The starting design is a 92-residue minibinder that rests two helices against a largely helical part of its target, a structural protein. Helix 1 supplies most of the contacts, with helix 4 alongside. All structures and binding outcomes here are model predictions, so experiments might tell a different story.

Target: MTNTRLAEVYDGFLGKISDYTLLSNTITDMDINEELFSYFKSARAKFFKCRQSLKTVILVDEENEEYDSFEVELTDYEIEILVSLMLVEYTKPFLMSTEVIKQSLSDKDFKIYSQANQLRELRLLAKELKKEANKMISTYTYQKLDKENYK

Starting binder: GLSPKEIAKKFYRLLRKLLSTILYVFKGNPDMQKIVKDFMEFAAKKPPDEPISEEDLEEFAKSVSDYSDPEVLEAFVKIVKAFIRQFKEQQQ

Backbone model:
């Protein structure tokens, strides 16, 4: 009841990628939990300014099913930061793919075959997601400063 | 490090993301759509425990050359070849 489940972060992430139609069909057929955990580990490492522990433990529910839990109750804002950071990690392979395409093709190839707007759209989306995540972390850090100044 | 099977798993995960990106970027090009889909079938027949090699890519290109637009096929091959080379560099 009090401690946040890792699945709550995953649900927030999956909800966000469904809003980005071009990205929603590219989650692999492999173990989805393995892929999600990979993004979470990277997101957790980048949210080193979190005021609460982001450590997870395996617990057992009332039906004897294992689940991952944080050791604390995270705030909604902390969860949103983790979700945003997971989105950034999710976009990195697509950014690499856009760079491969750009580096491989000449201007002639782009004029004949490419939809340059689509390539720019992918890169702008990834940039915007990273900018938003960094802004949320900065805002979070500022909230800590304000709280300490009132005390 | 990663085992050979883990390296191949990572390769195919990233390859699928590249192919999806190509399908999106070139969604107005039916020749590219067909080449990518044919390549997905080709790749599915290869051993999953080894990454696709440049030699495999040339084998694919030969197999579809009779019915593919040569300029579109060349563009596809350039993209995938660059991906293979960059993946190898990142594994060192």
């Amino acid at each position: 009841m009090t401690n946040t489940r890792l699945a709550e972060v995953y649900d927030g992430f999956l909800g966000k990628i469904s809003d980005y139609t071009l990205l929603s069909n590219t989650i692999t057929d492999m173990d989805i939990n393995e892929e999600l955990f990979s993004y979470f580990k990277s997101a957790r490492a980048k949210f080193f300014k979190c005021r609460q522990s982001l450590k997870t433990v395996i617990l057992v529910d009332e039906e004897n099913e294992e689940y991952d839990s944080f050791e604390v109750e995270l705030t909604d804002y902390e969860i949103e930061i983790l979700v945003s950071l997971m989105l950034v990690e999710y976009t990195k392979p697509f950014l690499m793919s856009t760079e491969v395409i750009k580096q491989s093709l000449s201007d002639k190839d782009f004029k004949i075959y490419s939809q340059a707007n689509q390539l720019r759209e992918l890169r702008l989306l990834a940039k915007e997601l990273k900018k938003e995540a960094n802004k949320m972390i900065s805002t979070y850090t500022y909230q800590k400063l304000d709280k300490e100044n009132y005390k | 490090g990663l085992s050979p099977k883990e390296i191949a798993k990572k390769f195919y995960r990233l390859l699928r993301k590249l192919l999806s990106t190509i399908l999106y970027v070139f969604k107005g090009n039916p020749d590219m759509q067909k080449i990518v889909k044919d390549f997905m079938e080709f790749a599915a027949k290869k051993p999953p425990d080894e990454p696709i090699s440049e030699e495999d890519l040339e084998e694919f290109a030969k197999s579809v050359s009779d019915y593919s637009d040569p300029e579109v096929l060349e563009a596809f091959v350039k993209i995938v070849k660059a991906f293979i080379r960059q993946f190898k560099e990142q594994q060192q």

Mutations always refer to the binder. Each mutant is built on the working design, the best so far, and compared with it.

## Mutant 1: both helices

In L14H+Y24R+A75N+F83Y, L14 starts against target P93, while Y24 touches target L22, Q118 and L122 and hydrogen-bonds to E121. A75 and F83 graze target L105 and V100. Predicted binding is diminished. Of the tyrosine's partners, R24 keeps only L22, so losing the ring may be part of the cost.

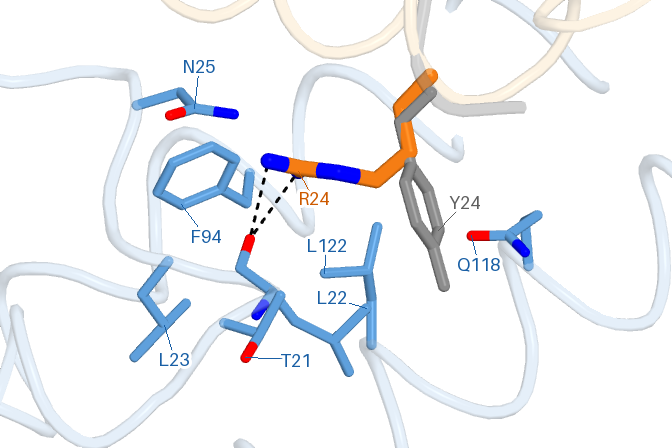
Y24R near target L22, Q118 and L122, with the old side chain gray, the new one orange and target residues blue. Here and below, any dashes link polar atoms that lie close in one sampled model; the description keeps to bonds found in a majority of the models.

## Mutant 2: late in helix 1

T21S+Y24P+F26L+A75V changes Y24 and A75 again, plus T21, which lies on target S97 and I101, and F26, which meets target I101, Y113 and S114. The mutant is predicted to fall far short of the working design, and no reliable bound structure emerges. Proline may distort the helix while the smaller side chains leave gaps.

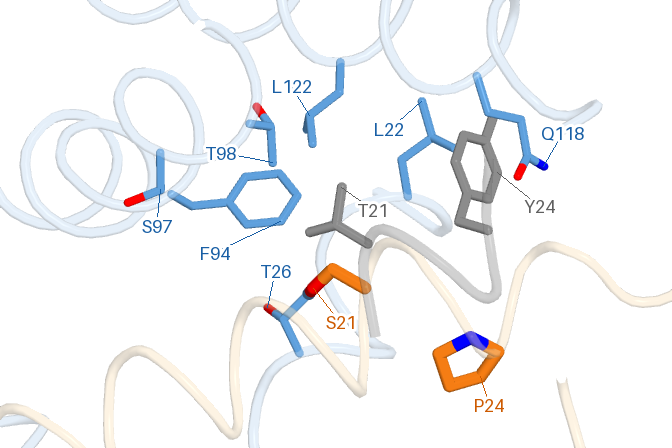
T21S and Y24P beside target L22, S97 and L122.

## Mutant 3: two charged positions

K17R+E71G replaces a lysine that pairs with target E35 and touches T26, P93 and F94, and a glutamate hydrogen-bonded to target Y113. Predicted affinity stays flat. R17 keeps the salt bridge and adds hydrogen bonds to target Y39 and the Y90 backbone, perhaps offsetting the bond lost at 71.

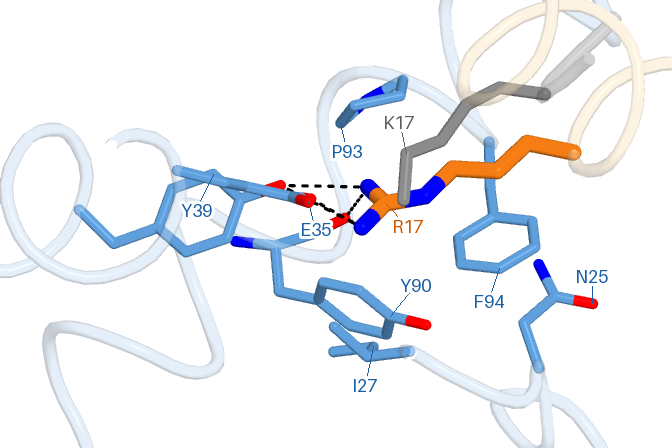
K17R among target E35, Y39 and Y90.

## Mutant 4: larger rings

L18Y+T21H+V25Y+V72W alters T21 and three other contacts: L18 on target S97 and V100, V25 on target L119 and Q115, and V72 on target Y113. This likely makes a much looser binder. Its placement is uncertain, but four larger side chains could well crowd the interface.

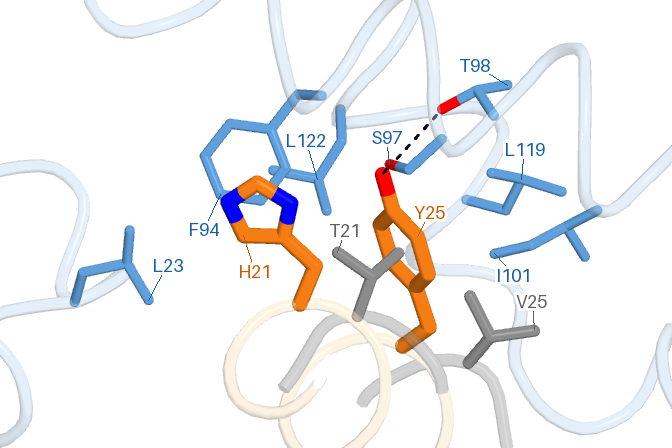
V25Y and T21H near target S97, I101 and L119.

## Mutant 5: positions 26 and 75

F26S+A75L swaps the ring lying on target I101, Y113 and S114, and the alanine just reaching target L105. The prediction places it below the working design. L75 settles against target L105 and Y113, but S26 only brushes Y113. The lost aromatic packing probably outweighs the new contacts.

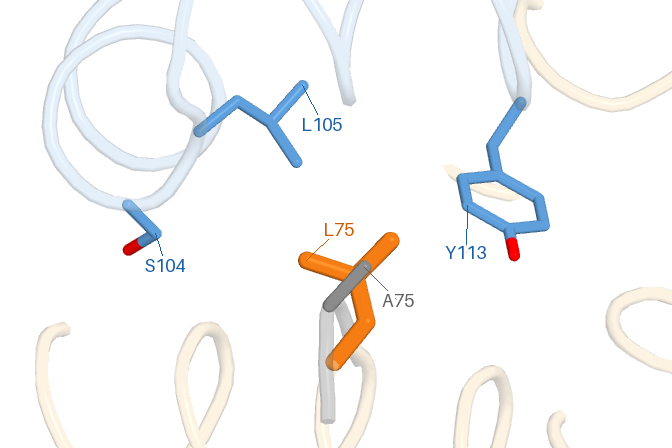
A75L beside target L105 and Y113.

## Mutant 6: positions 24 and 75

Y24F+A75I removes the hydroxyl that bonds to target E121 and enlarges the alanine near target L105. The pair is likely neutral for binding. F24 still touches target L22 and Q118, and I75 reaches target L105, D109 and Y113. Either the hydroxyl matters little or the added packing compensates.

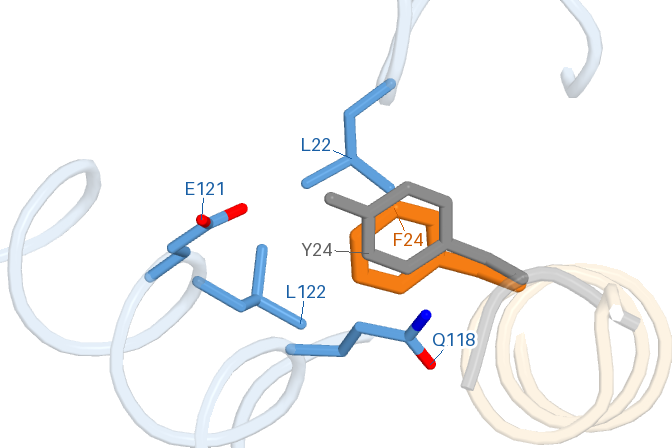
Y24F with target L22, Q118 and E121.

## Mutant 7: around the first loop

Y24H+V25F+F26H+N29F changes the three contact residues ending helix 1, plus a loop asparagine that skims target Y113. Modelled binding drops sharply, with no dependable docking arrangement. Smaller, more polar rings flanking a bulkier residue 25 may fit this surface poorly.

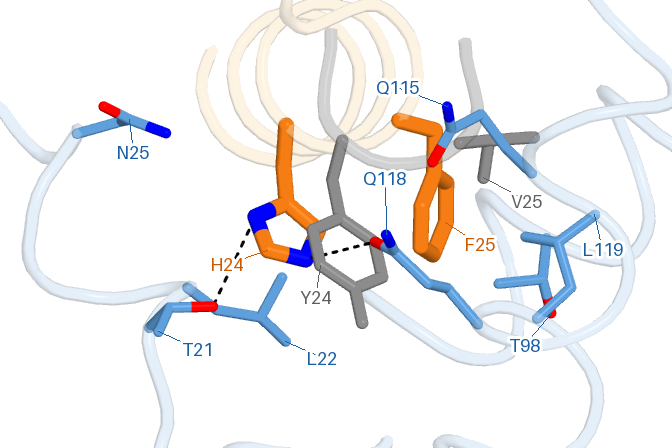
V25F and Y24H near target L22, Q118 and L119.

## Mutant 8: charges and an isoleucine

In K9Y+D69Y+E71F+I79S, K9 initially pairs with target E34, E71 bonds to target Y113, and I79 covers target I101, S104 and L105. D69 has no lasting contact. The mutant is predicted to underperform the working design. Y9 shifts to target D31, F71 meets target I112, and S79 hydrogen-bonds to target S104. These seem poor compensation for the lost nonpolar packing and the salt bridges of K9 and K78.

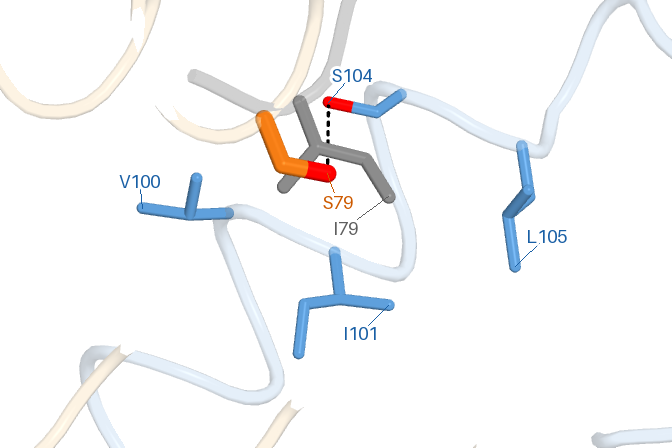
I79S beside target I101, S104 and L105.

## Mutant 9: positions 17 and 26

K17L+F26H replaces the lysine paired with target E35 and the ring against target I101 and Y113. Predicted affinity falls steeply, and the binder cannot be placed with confidence. Leucine cannot form a salt bridge and histidine is more polar than phenylalanine, so either could contribute.

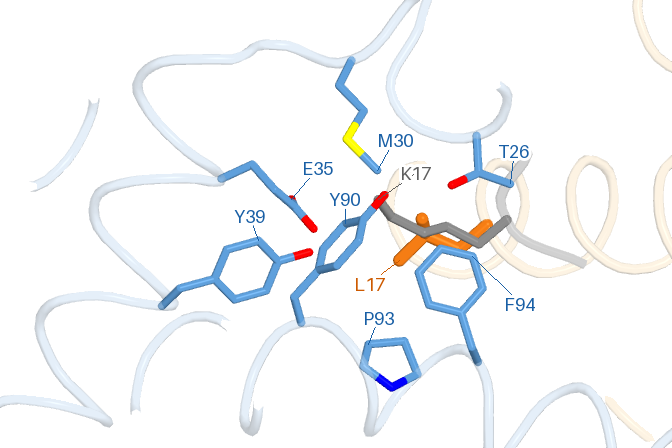
K17L near target E35, P93 and F94.

## Mutant 10: mid-helix positions

L14E+K17E+L18N+K78P changes the leucines on target P93, S97 and V100, and the lysines paired with target E35 and D109. The result is likely a far weaker binder, with no trustworthy complex to inspect. Plausible causes include repulsion from target E35, lost hydrophobic contact and a proline disrupting helix 4.

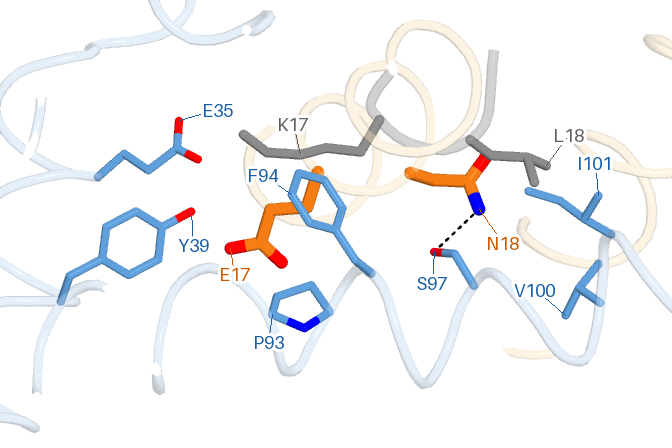
K17E and L18N near target E35, S97 and V100.

## Mutant 11: positions 20 and 71

S20L+E71K replaces a serine that scarcely reaches target T26 and the glutamate bonded to target Y113. The prediction ranks it higher, and it becomes the working design. L20 now rests on target T26, while K71 only grazes Y113 and K78 loses its salt bridge. Leucine's extra nonpolar surface is a plausible explanation, though neither mutation is tried alone.

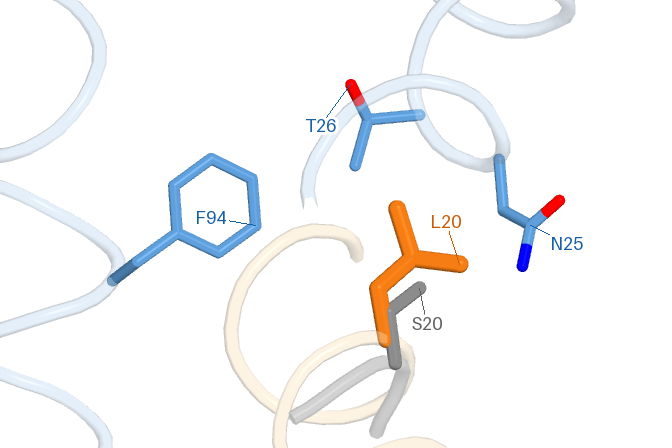
S20L beside target T26 and F94.

## Mutant 12: two lysines

K27Q+K34R changes a loop lysine touching target Q118 and a helix 2 lysine with no regular target partner. The effect on binding is likely neutral. Q27 keeps the contact and R34 makes none, suggesting that position 27 needs no charge.

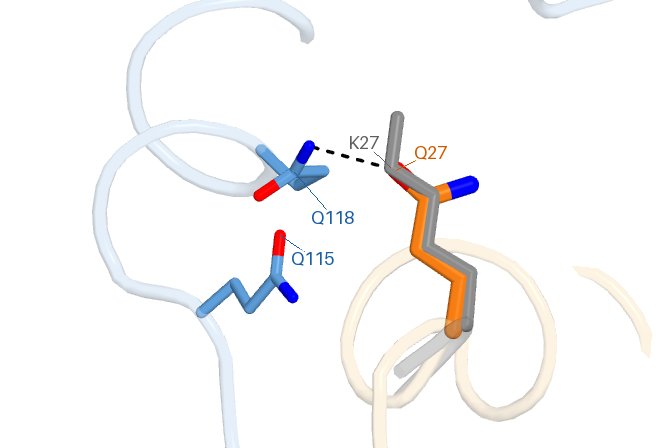
K27Q near target Q115 and Q118.

## Mutant 13: neighbors on helix 4

K78Y+I79L changes a lysine now loosely touching target S104 and D109, and the isoleucine on target I101, S104 and L105. Predicted binding is greatly diminished. Y78 leans on target S104, L79 keeps only I101, and Q86 loses its hydrogen bond to target Q103. Helix 4 may sit less well, but the contacts hardly explain so large a drop.

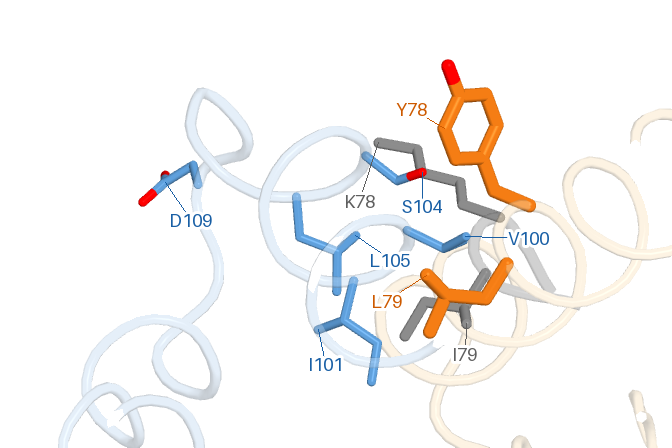
I79L and K78Y with target I101, S104 and L105.

## Mutant 14: across the binder

Y12H+E41D+K46Q+A75L changes three residues without stable target contacts and the alanine near target L105. It is predicted to outperform the working design, and all four mutations carry forward. L75 touches target L105, D109 and Y113, K71 gains a salt bridge to target D109, and Y24 bonds to target Q118. Leucine probably fills spare room, this time with F26 intact, although the other three mutations could contribute indirectly.

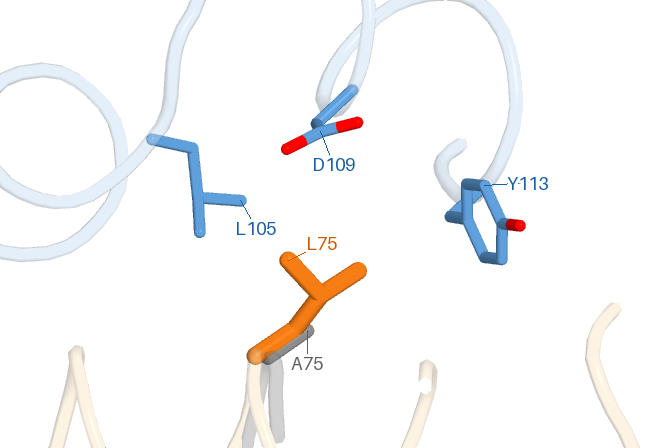
A75L among target L105, D109 and Y113.

## Mutant 15: around target Y113

F26W+K71A replaces the ring on target I101, Y113 and S114, and the lysine paired with target D109. Predicted affinity goes down. W26 reaches target L105 and Q115, but A71 loses contact and V25 loses its backbone hydrogen bond to Q115. The missing salt bridge or a shift forced by tryptophan could be responsible.

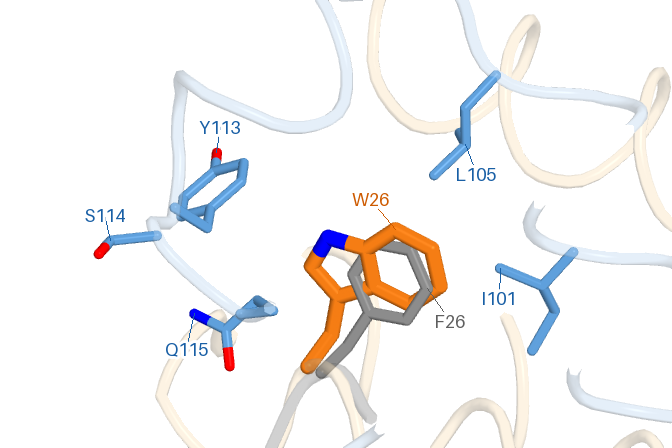
W26 from F26W, near target I101, L105, Y113 and Q115.

## Mutant 16: polar substitutions

In R13N+N29H+I79Q+Q86N, the original residues touch target E35, Y113, I101 and L105, and Q103, respectively. The mutant likely binds neither more tightly nor more loosely. Q79 preserves the isoleucine's contacts, and H29 bonds to the backbone of target Y113, possibly balancing weaker contacts at 13 and 86.

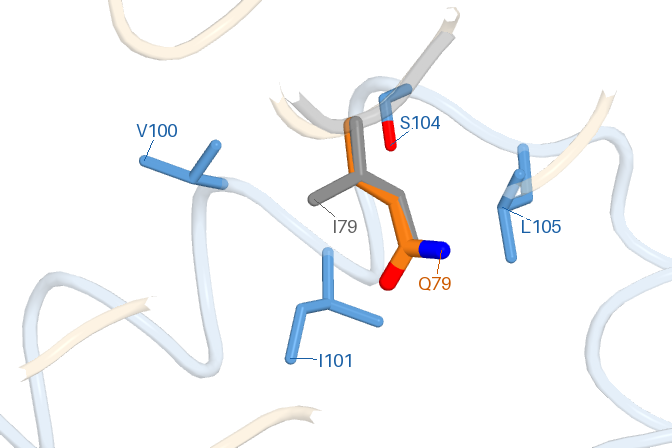
I79Q beside target I101 and L105.

## Mutant 17: positions 14 and 78

L14N+K78R replaces the leucine on target P93 and a lysine brushing target S104. The prediction puts it below the working design. R78 gains a salt bridge to target D109 and a hydrogen bond to the S104 backbone, but N14 barely reaches P93 and L18 loses target V100. Weaker hydrophobic packing seems to outweigh the polar gains.

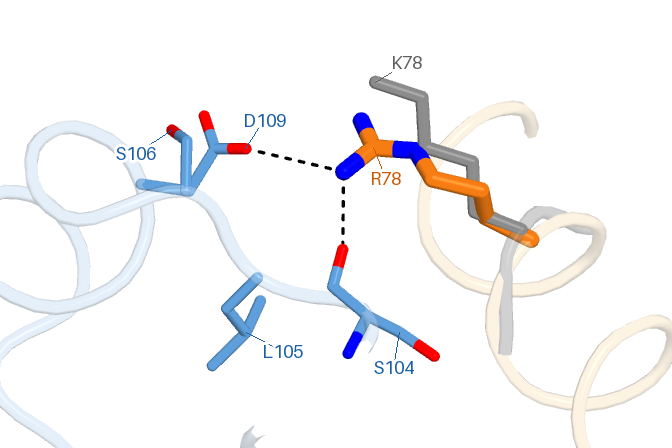
K78R near target S104 and D109.

## Mutant 18: helix 1 and position 71

L20I+T21Q+Y24D+K71D changes L20 on target T26 and F94, T21 on target S97 and I101, Y24 on target L22, Q118 and L122, and K71, paired with target D109. The set is likely very detrimental to binding. Q21 adds a hydrogen bond to target T98, but I20 pulls back, D24 retains only Q118, and the salt bridge disappears. Aspartates near target E121 and D109 may also be repelled.

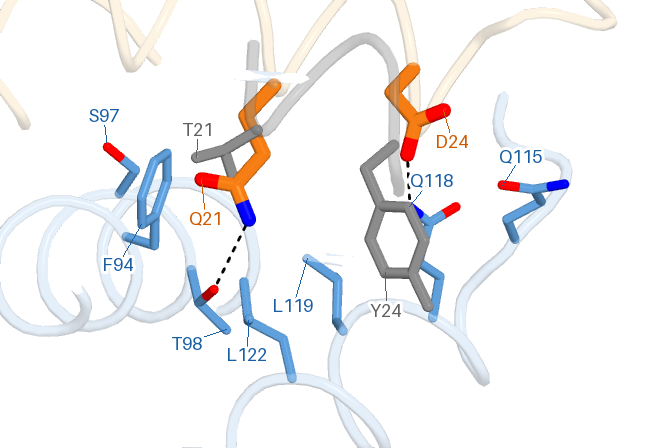
T21Q and Y24D near target T98, Q118 and L122.

## What the target wants

The best design is mutant 14, carrying Y12H+S20L+E41D+K46Q+E71K+A75L. It is predicted to bind better than the start, with a confidently modelled interface.

Final binder: GLSPKEIAKKFHRLLRKLLLTILYVFKGNPDMQKIVKDFMDFAAKQPPDEPISEEDLEEFAKSVSDYSDPKVLELFVKIVKAFIRQFKEQQQ

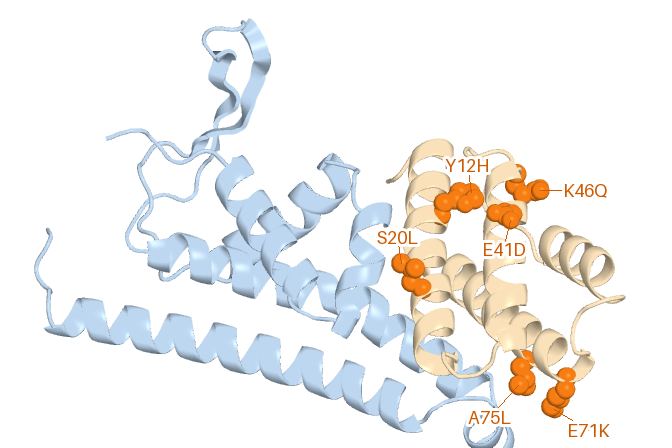
The final complex, with the target pale blue, the binder pale orange and the changed side chains as orange spheres.

Because the mutations come in groups, preferences at single positions are inferences. The predictions favor a largely nonpolar face on binder helix 1: leucines at 14, 18 and 20, compact residues at 21 and 25, tyrosine or phenylalanine at 24, and phenylalanine at 26. Position 17 suits lysine or arginine, facing target E35.

On binder helix 4, they favor leucine at 75 against target L105 and Y113, and lysine at 71 near target D109. Position 79 appears to need a side chain that reaches both I101 and L105 on the target, as isoleucine and glutamine do.

The predictions disfavor helical prolines, several bulky additions at once, acidic residues at binder positions 17 and 24, and giving up established hydrophobic packing even when new polar contacts appear.